# Designing a minibinder for an Aha1 homologue domain

The target is an Activator of Hsp90 ATPase homologue 1/2-like C-terminal domain-containing protein.

Target sequence: MEKILSAKASIQIQKPIDQVFEAIINPTQMNHYFIEHGSGPLETDITIQWKFPEFDGQFPVTGKQIRHNEYISFDWSGGSEGMLVEIHLETYPNNSTVVRITEQQMPVSESGIQQAIGQTEGWANFLACLKAYLEYGINLRTGAFDFMKKTS

Starting binder: SLRREAREFIREVIESVRRRAEELSANEALREFRSALRELARRFSGLPRSELISFMREFMYEFAAAKGFSPYGFAMLKREYNKLRKEVERAQ

A model of the two together, with the target as the first chain:
Amino acid sequence: MEKILSAKASIQIQKPIDQVFEAIINPTQMNHYFIEHGSGPLETDITIQWKFPEFDGQFPVTGKQIRHNEYISFDWSGGSEGMLVEIHLETYPNNSTVVRITEQQMPVSESGIQQAIGQTEGWANFLACLKAYLEYGINLRTGAFDFMKKTS
Amino acid sequence: SLRREAREFIREVIESVRRRAEELSANEALREFRSALRELARRFSGLPRSELISFMREFMYEFAAAKGFSPYGFAMLKREYNKLRKEVERAQ
């Protein structure tokens, strides 16, 4: 059995599952906490484009499986050697939702470990931004990666 | 050997990127990755195709670790790798 590494992150959001689900699949919501622009909603077998402010190019994102209020998966590798992201939603008491994200796969190696750490950091940031947007109407990502842009 | 030379090429680029990681913008790093990946594929095209692709994949992961990309940056590297890999697979 070949060993692989995965990135993992989770958070609890004090909003009902239908609002959390919609905020993830809908680019007109996602552009308030994660992307600058999205060409369309996440849909099974549809490739859309995400634009992030710190990069000039766009990211092709291909929906894999979308199950209403339960599960969202997509690949954003742009090719056959994929980067599969899985998002599980689960209802919790007091009108809240637990969101669990995994991304796979990275090789078991020093560089693969560093990649798993970095991807986990990125998805933890995504979840914090999503929570801030849904609970407080705040875009935490604004300016958050300006240090990665060309200064001159 | 070609294998040893390919590994040395990779090491040299990775060490340079690691030293400059905090100074390189995301777009500058992506440009350097694309250029170096294409140079790797061109210079070592004499390797068996599967071995060349393996070096390209190794380079991608090591570059990401050296620069310290978040998930968004790595996705861009993977996209570039997948594009060039398809070109290498078709070159024969």

All structures here are computed models, and every binding outcome is a prediction rather than a measurement.

## Y72P

The binder's Tyr72, opening helix 4, packs against target residues including Phe34, Phe52, Phe59 and Trp76. Would Y72P bind better or worse than the starting design?

Better, the prediction says, so it becomes the baseline. Proline touches only target Phe52 and Trp76, but the binder's Ser70 gains a hydrogen bond to target Glu54. Proline suits a helix's first turn and may help seat it.

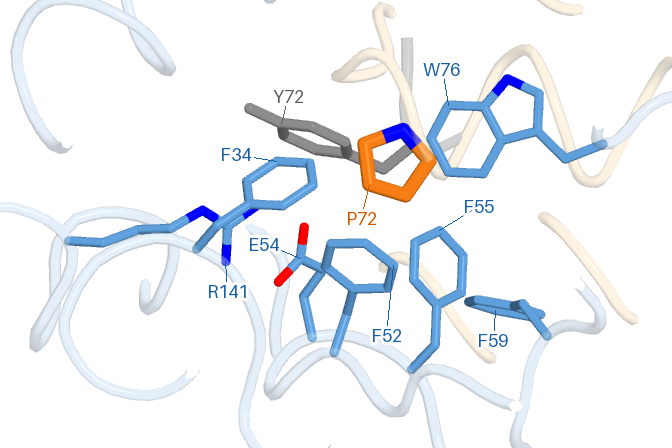
Y72P near target Phe52 and Trp76, with the old side chain gray, the new one orange and target residues blue. Each close-up shows one of several predicted models, with close polar atoms joined by dashes; the text goes by what most predictions agree on, which may be fewer bonds.

## L30M/P72A

The binder's Leu30, in helix 2, rests on target Phe55, and Pro72 on Phe52 and Trp76. Is binding better after L30M/P72A?

No, it is predicted to be worse, and the baseline stays. Methionine only grazes Phe55, and alanine loses Trp76. Either loss of hydrophobic packing could be responsible.

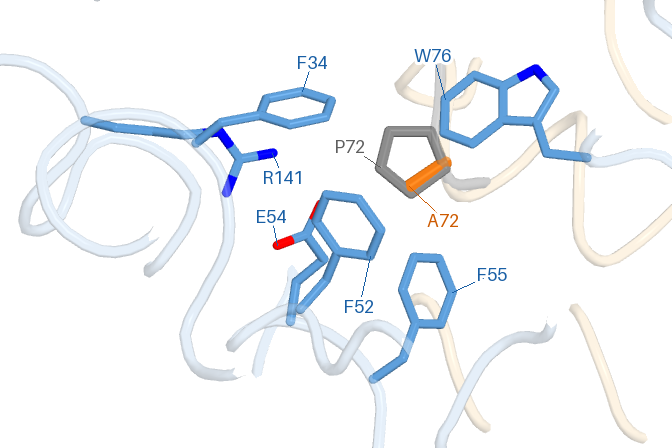
P72A near target Phe52 and Trp76.

## A26N/Y61N/R85N

The binder's Ala26 touches target Phe55 and Met148, Tyr61 packs on Pro107 and Gln115, and Arg85 forms a salt bridge with Glu81. What does A26N/Y61N/R85N do to the interaction?

Nothing notable in the model, so the baseline stays. Asn26 adds a hydrogen bond to the target's Glu54 backbone, Asn61 makes little contact, and Asn85 hydrogen-bonds to Glu81. Gains and losses may cancel.

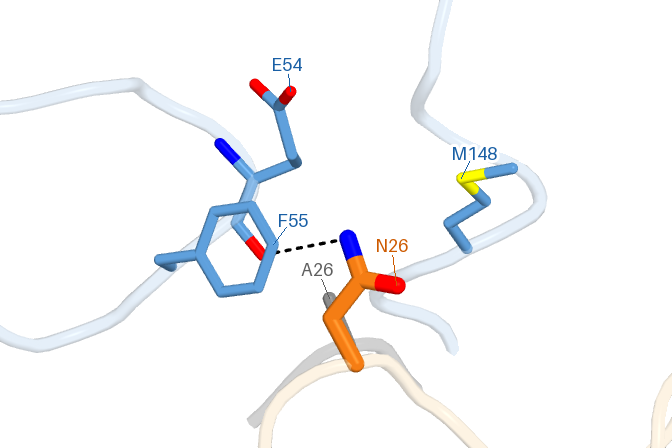
A26N beside target Glu54, Phe55 and Met148.

## S25Q/F74M/A75V

The binder's loop residue Ser25 lies against target Lys149 and Lys150. In helix 4, Phe74 touches target Gln115 and Gln119, and Ala75 touches Trp76. Will S25Q/F74M/A75V engage the target more strongly?

No, far less strongly by prediction, and it is dropped. The model finds no reliable placement for the binder. Branched valine might crowd the helix face, but no single mutation can be blamed.

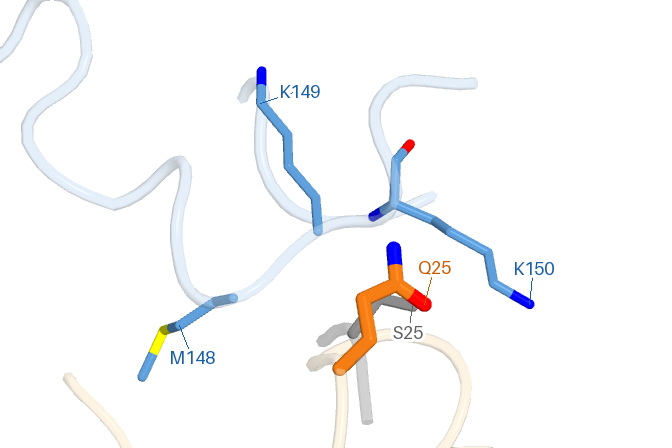
S25Q near target Met148, Lys149 and Lys150.

## G73A

The binder's Gly73, in helix 4, just brushes target Phe55. If G73A were the only difference from the baseline, would binding stay the same?

No, predicted binding decreases, so the baseline stays. Alanine packs on Phe55, but the binder's Leu30 and Phe69 lose that ring, and Ser70 loses its bond to target Glu54. With these neighbors, the added methyl may displace more than it contributes.

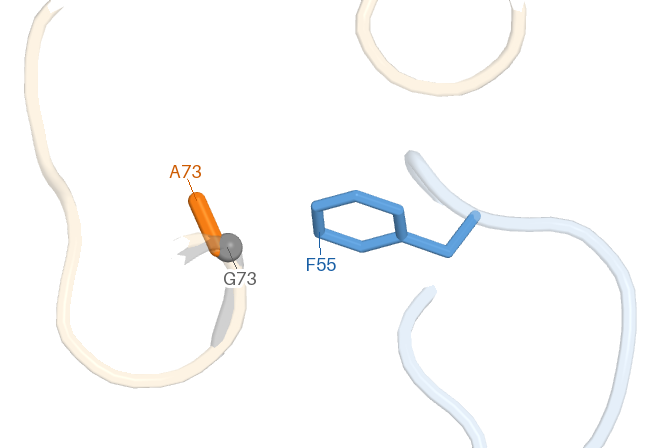
G73A beside target Phe55.

## M76Y/R79N

In helix 4, the binder's Met76 touches target Phe59, while Arg79 packs on Pro60 and hydrogen-bonds to its backbone. Would M76Y/R79N bind better or worse than the baseline?

Far better in the prediction, making it the new baseline. Tyr76 packs against target Phe52, Phe55 and Gly57 through Phe59, and hydrogen-bonds to the backbone at Phe52 and Gly57. Asn79 bonds to the target backbone at Trp76 and Gly78. Tyrosine seems well suited to a site offering both aromatic rings and free backbone groups, though the two mutations arrive together.

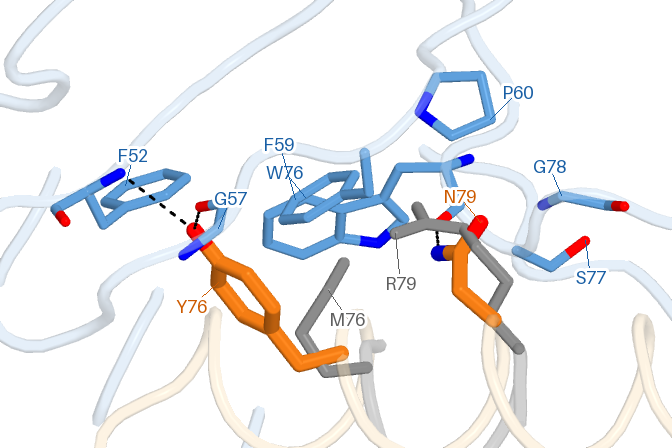
M76Y/R79N among target Phe52, Gly57, Phe59, Trp76 and Gly78.

## F74Q/N82D

The binder's Phe74 packs on target Met83 and Gln115. Further along helix 4, Asn82 hydrogen-bonds to the target backbone at Ser77 and Glu81. Is binding better after F74Q/N82D?

No, the model rates it worse, and it is set aside. Gln74 keeps both partners, but Asp82 loses its bonds. Aspartate cannot donate hydrogen bonds to backbone carbonyls and may be repelled by Glu81, making it the likelier cause.

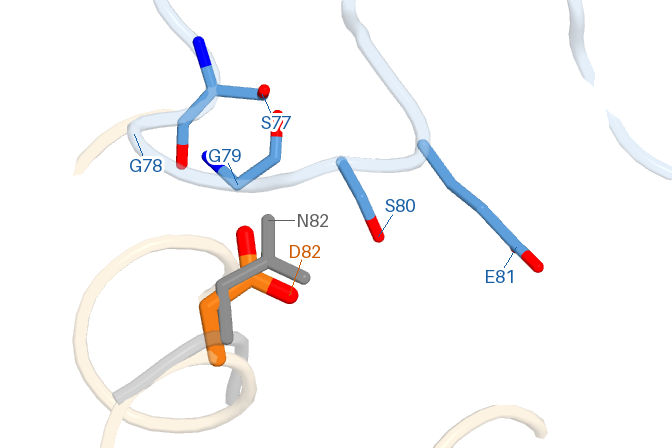
N82D beside the target loop from Ser77 to Glu81.

## N79Y/K86T

The binder's Asn79 bonds to the target backbone at Trp76 and Gly78, and Lys86 also bonds to Gly78. What does N79Y/K86T do to the interaction?

The predicted interaction holds, and the baseline stays. Tyr79 packs on target Phe59, Pro60 and Gly78, while Thr86 makes no lasting contact. Ring packing may compensate for the lost hydrogen bonds.

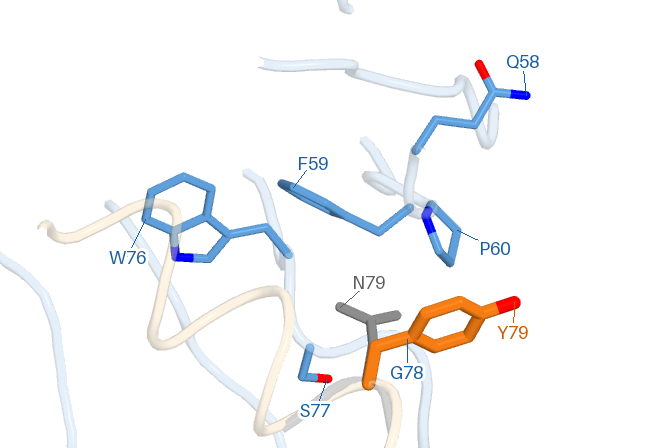
N79Y near target Phe59, Pro60 and Gly78.

## E22P

The binder's Glu22, in helix 1, has no steady partner on the target. Will E22P let the binder engage more strongly?

No, about as strongly in the model, so it is not kept. Proline is also out of reach of the target, and any strain in the helix apparently spares the interface.

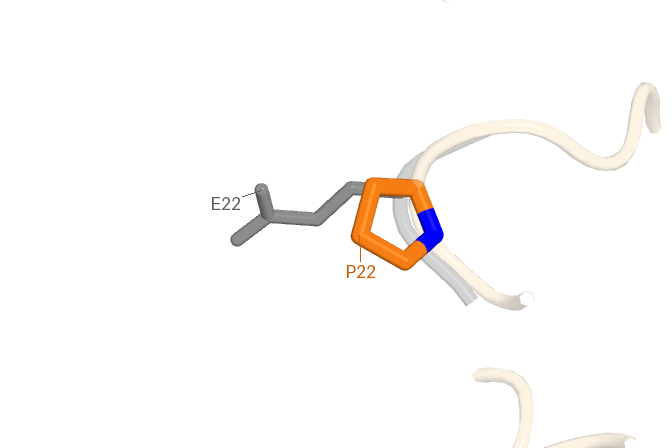
E22P, with no target residue close enough to draw.

## A64Q/P71N

The binder's Ala64, in helix 3, grazes target Gln115, and Pro71, in the following loop, rests on Gly122. With A64Q/P71N, would binding remain the same?

Yes, predicted binding is about the same, and the baseline stays. Gln64 packs on target Gln115, while Asn71 touches Trp76 and hydrogen-bonds with Gln119 and Gly122. Contacts lost elsewhere, including the binder's Ala75 with target Met83, may offset these gains.

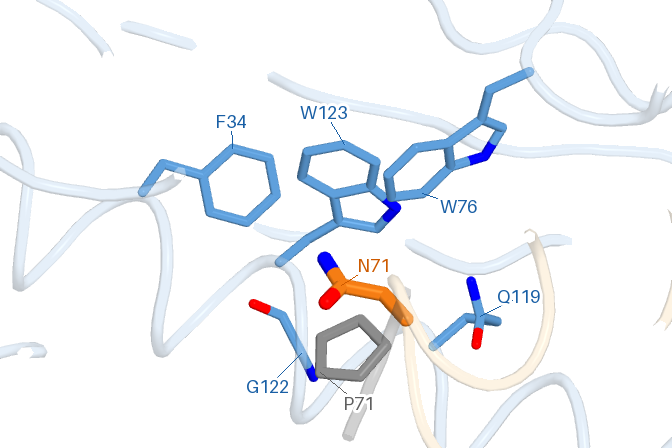
P71N near target Trp76, Gln119 and Gly122.

## F55V

The binder's own Phe55, in helix 3, makes no lasting contact with the target. Would F55V bind better or worse than the baseline?

Neither: the prediction is about the same, and it is not adopted. Valine also stays clear of the target, which probably explains the tolerance.

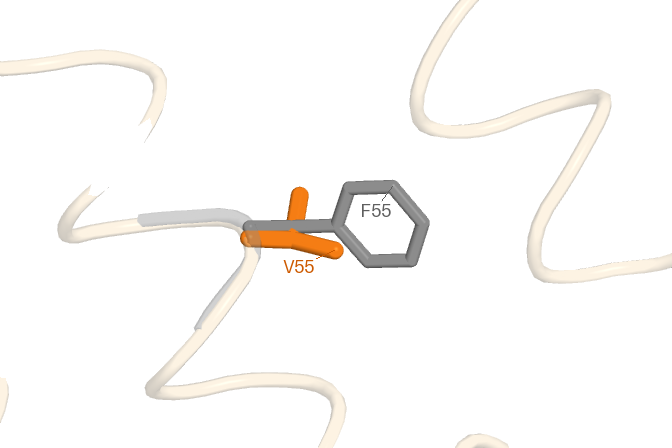
F55V in the binder, with no target residue near enough to show.

## R57Y

The binder's Arg57, in helix 3, forms a salt bridge with target Glu81. Is binding better after R57Y?

It is predicted to be unchanged, so the baseline stays. Tyrosine gives up the bridge and only skims target Pro107. The charge pair seems dispensable, perhaps because water competes for both partners.

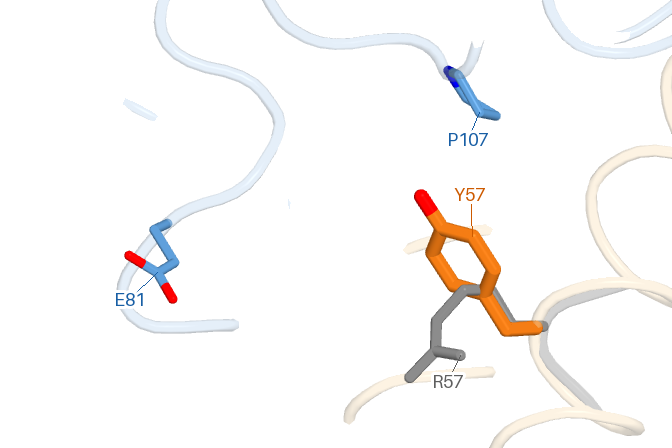
R57Y near target Glu81 and Pro107.

## N27H

The binder's Asn27, in helix 2, packs on target Phe55 and Asp56 and hydrogen-bonds to the side chain and backbone of Asp56. What does N27H do to the interaction?

It loosens the modelled interaction and is dropped. Histidine still touches Asp56 but loses the hydrogen bonds and Phe55. That loss, with nothing gained in return, probably accounts for the result.

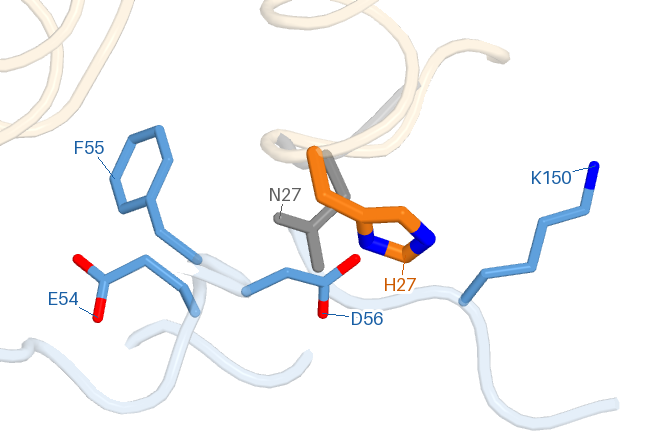
N27H beside target Phe55 and Asp56.

## N27L/F74N

The binder's Asn27 bonds to target Asp56, and Phe74 packs on Met83 and Gln115. Will N27L/F74N engage the target more strongly?

No, about as strongly by prediction, and the baseline stays. Leucine loses the same bonds as histidine, but now the binder's Arg31 forms a salt bridge with Asp56, and Asn74 hydrogen-bonds to target Gln119. These replacements may make up the difference.

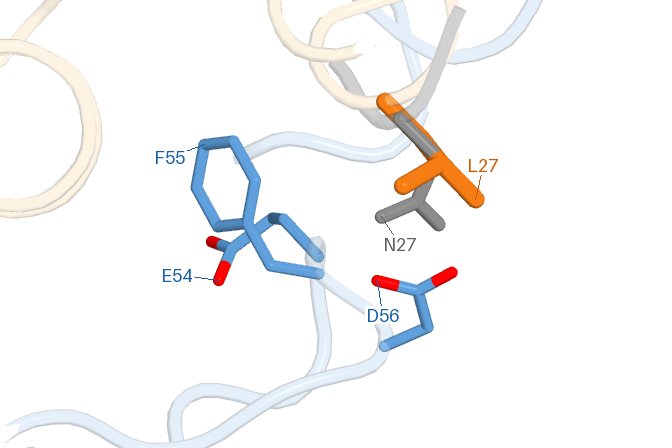
N27L near target Glu54, Phe55 and Asp56.

## Y61W/Y76L

The binder's Tyr61, in helix 3, packs on target Pro107 and Gln115, while Tyr76 bonds to the backbone at Phe52 and Gly57. With Y61W/Y76L, would binding remain the same?

No, predicted binding falls sharply, and the design is discarded. Trp61 adds contacts with target Met83 and Met106, but Leu76 keeps only Phe55 and Phe59, with no hydrogen bonds. Losing Tyr76 is the likely cause, although tryptophan's bulk could contribute.

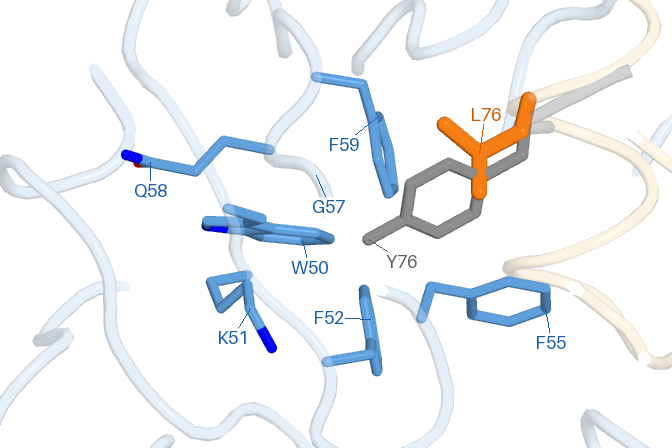
Y76L among target Phe52, Phe55, Gly57 and Phe59.

## Y61E/A75M

The binder's Tyr61 lies on target Pro107 and Gln115, and Ala75 nestles against Phe59, Trp76 and Met83. Would Y61E/A75M bind better or worse than the baseline?

Worse, the model says, so the baseline stays. Glu61 hydrogen-bonds to target Ser111 and Gln115, and Met75 trades Met83 for Ser77. Both designs that enlarge Ala75 fare worse, suggesting limited room, though neither isolates that change.

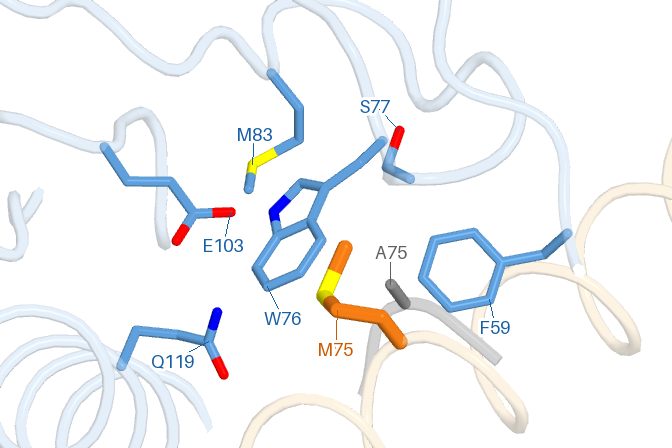
A75M near target Phe59, Trp76, Ser77 and Met83.

## P71G/G73A/K78F

The binder's Pro71 rests on target Gly122, and Gly73 brushes Phe55. Lys78, in helix 4, packs on target Ser77, Glu81 and Met83 and bonds to the backbone at Glu81 and Gly82. Is binding better after P71G/G73A/K78F?

Yes, it is predicted to be better and becomes the baseline. Gly71's backbone bonds to target Gln119, Ala73 packs on Phe55, and Phe78 covers Ser77, Gly82 and Met83. G73A alone fared worse in an earlier baseline, so a more flexible loop may now accommodate it, or the other mutations may outweigh its cost.

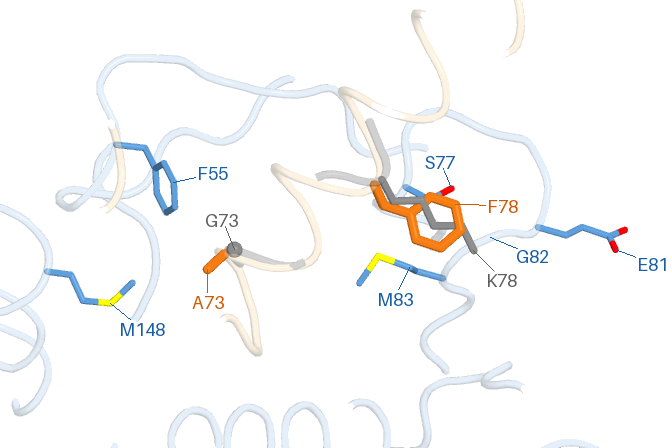
K78F and G73A near target Phe55, Ser77, Gly82 and Met83.

## The resulting binder

The best design carries P71G/Y72P/G73A/M76Y/K78F/R79N. It is predicted to bind far better than the starting design, with a confidently modelled interface.

Final sequence: SLRREAREFIREVIESVRRRAEELSANEALREFRSALRELARRFSGLPRSELISFMREFMYEFAAAKGFSGPAFAYLFNEYNKLRKEVERAQ

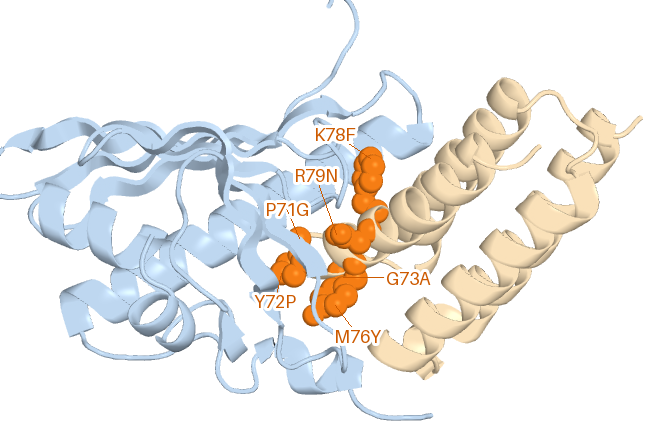
The final complex, with the target pale blue, the binder pale orange and the mutated side chains as orange spheres.

## What this target wants from a binder

The predictions favor an interface carried by helix 4, against the target's Phe52, Phe55, Phe59, Trp76 and Met83. They point to proline at binder position 72, a small side chain at 75, and tyrosine at 76 for both packing and backbone hydrogen bonds. Position 79 accepts asparagine or tyrosine, and 82 appears to need a hydrogen-bond donor. Gly71, Ala73 and Phe78 are supported only as a set.

In helix 2, the models favor keeping Leu30 against target Phe55 and a polar partner, such as Asn27, for target Asp56. Binder positions 22, 55 and 57 tolerate the substitutions tried. The changes to avoid are histidine at 27 and alanine at 73 on its own, and probably also bulk at 75, leucine at 76 and aspartate at 82.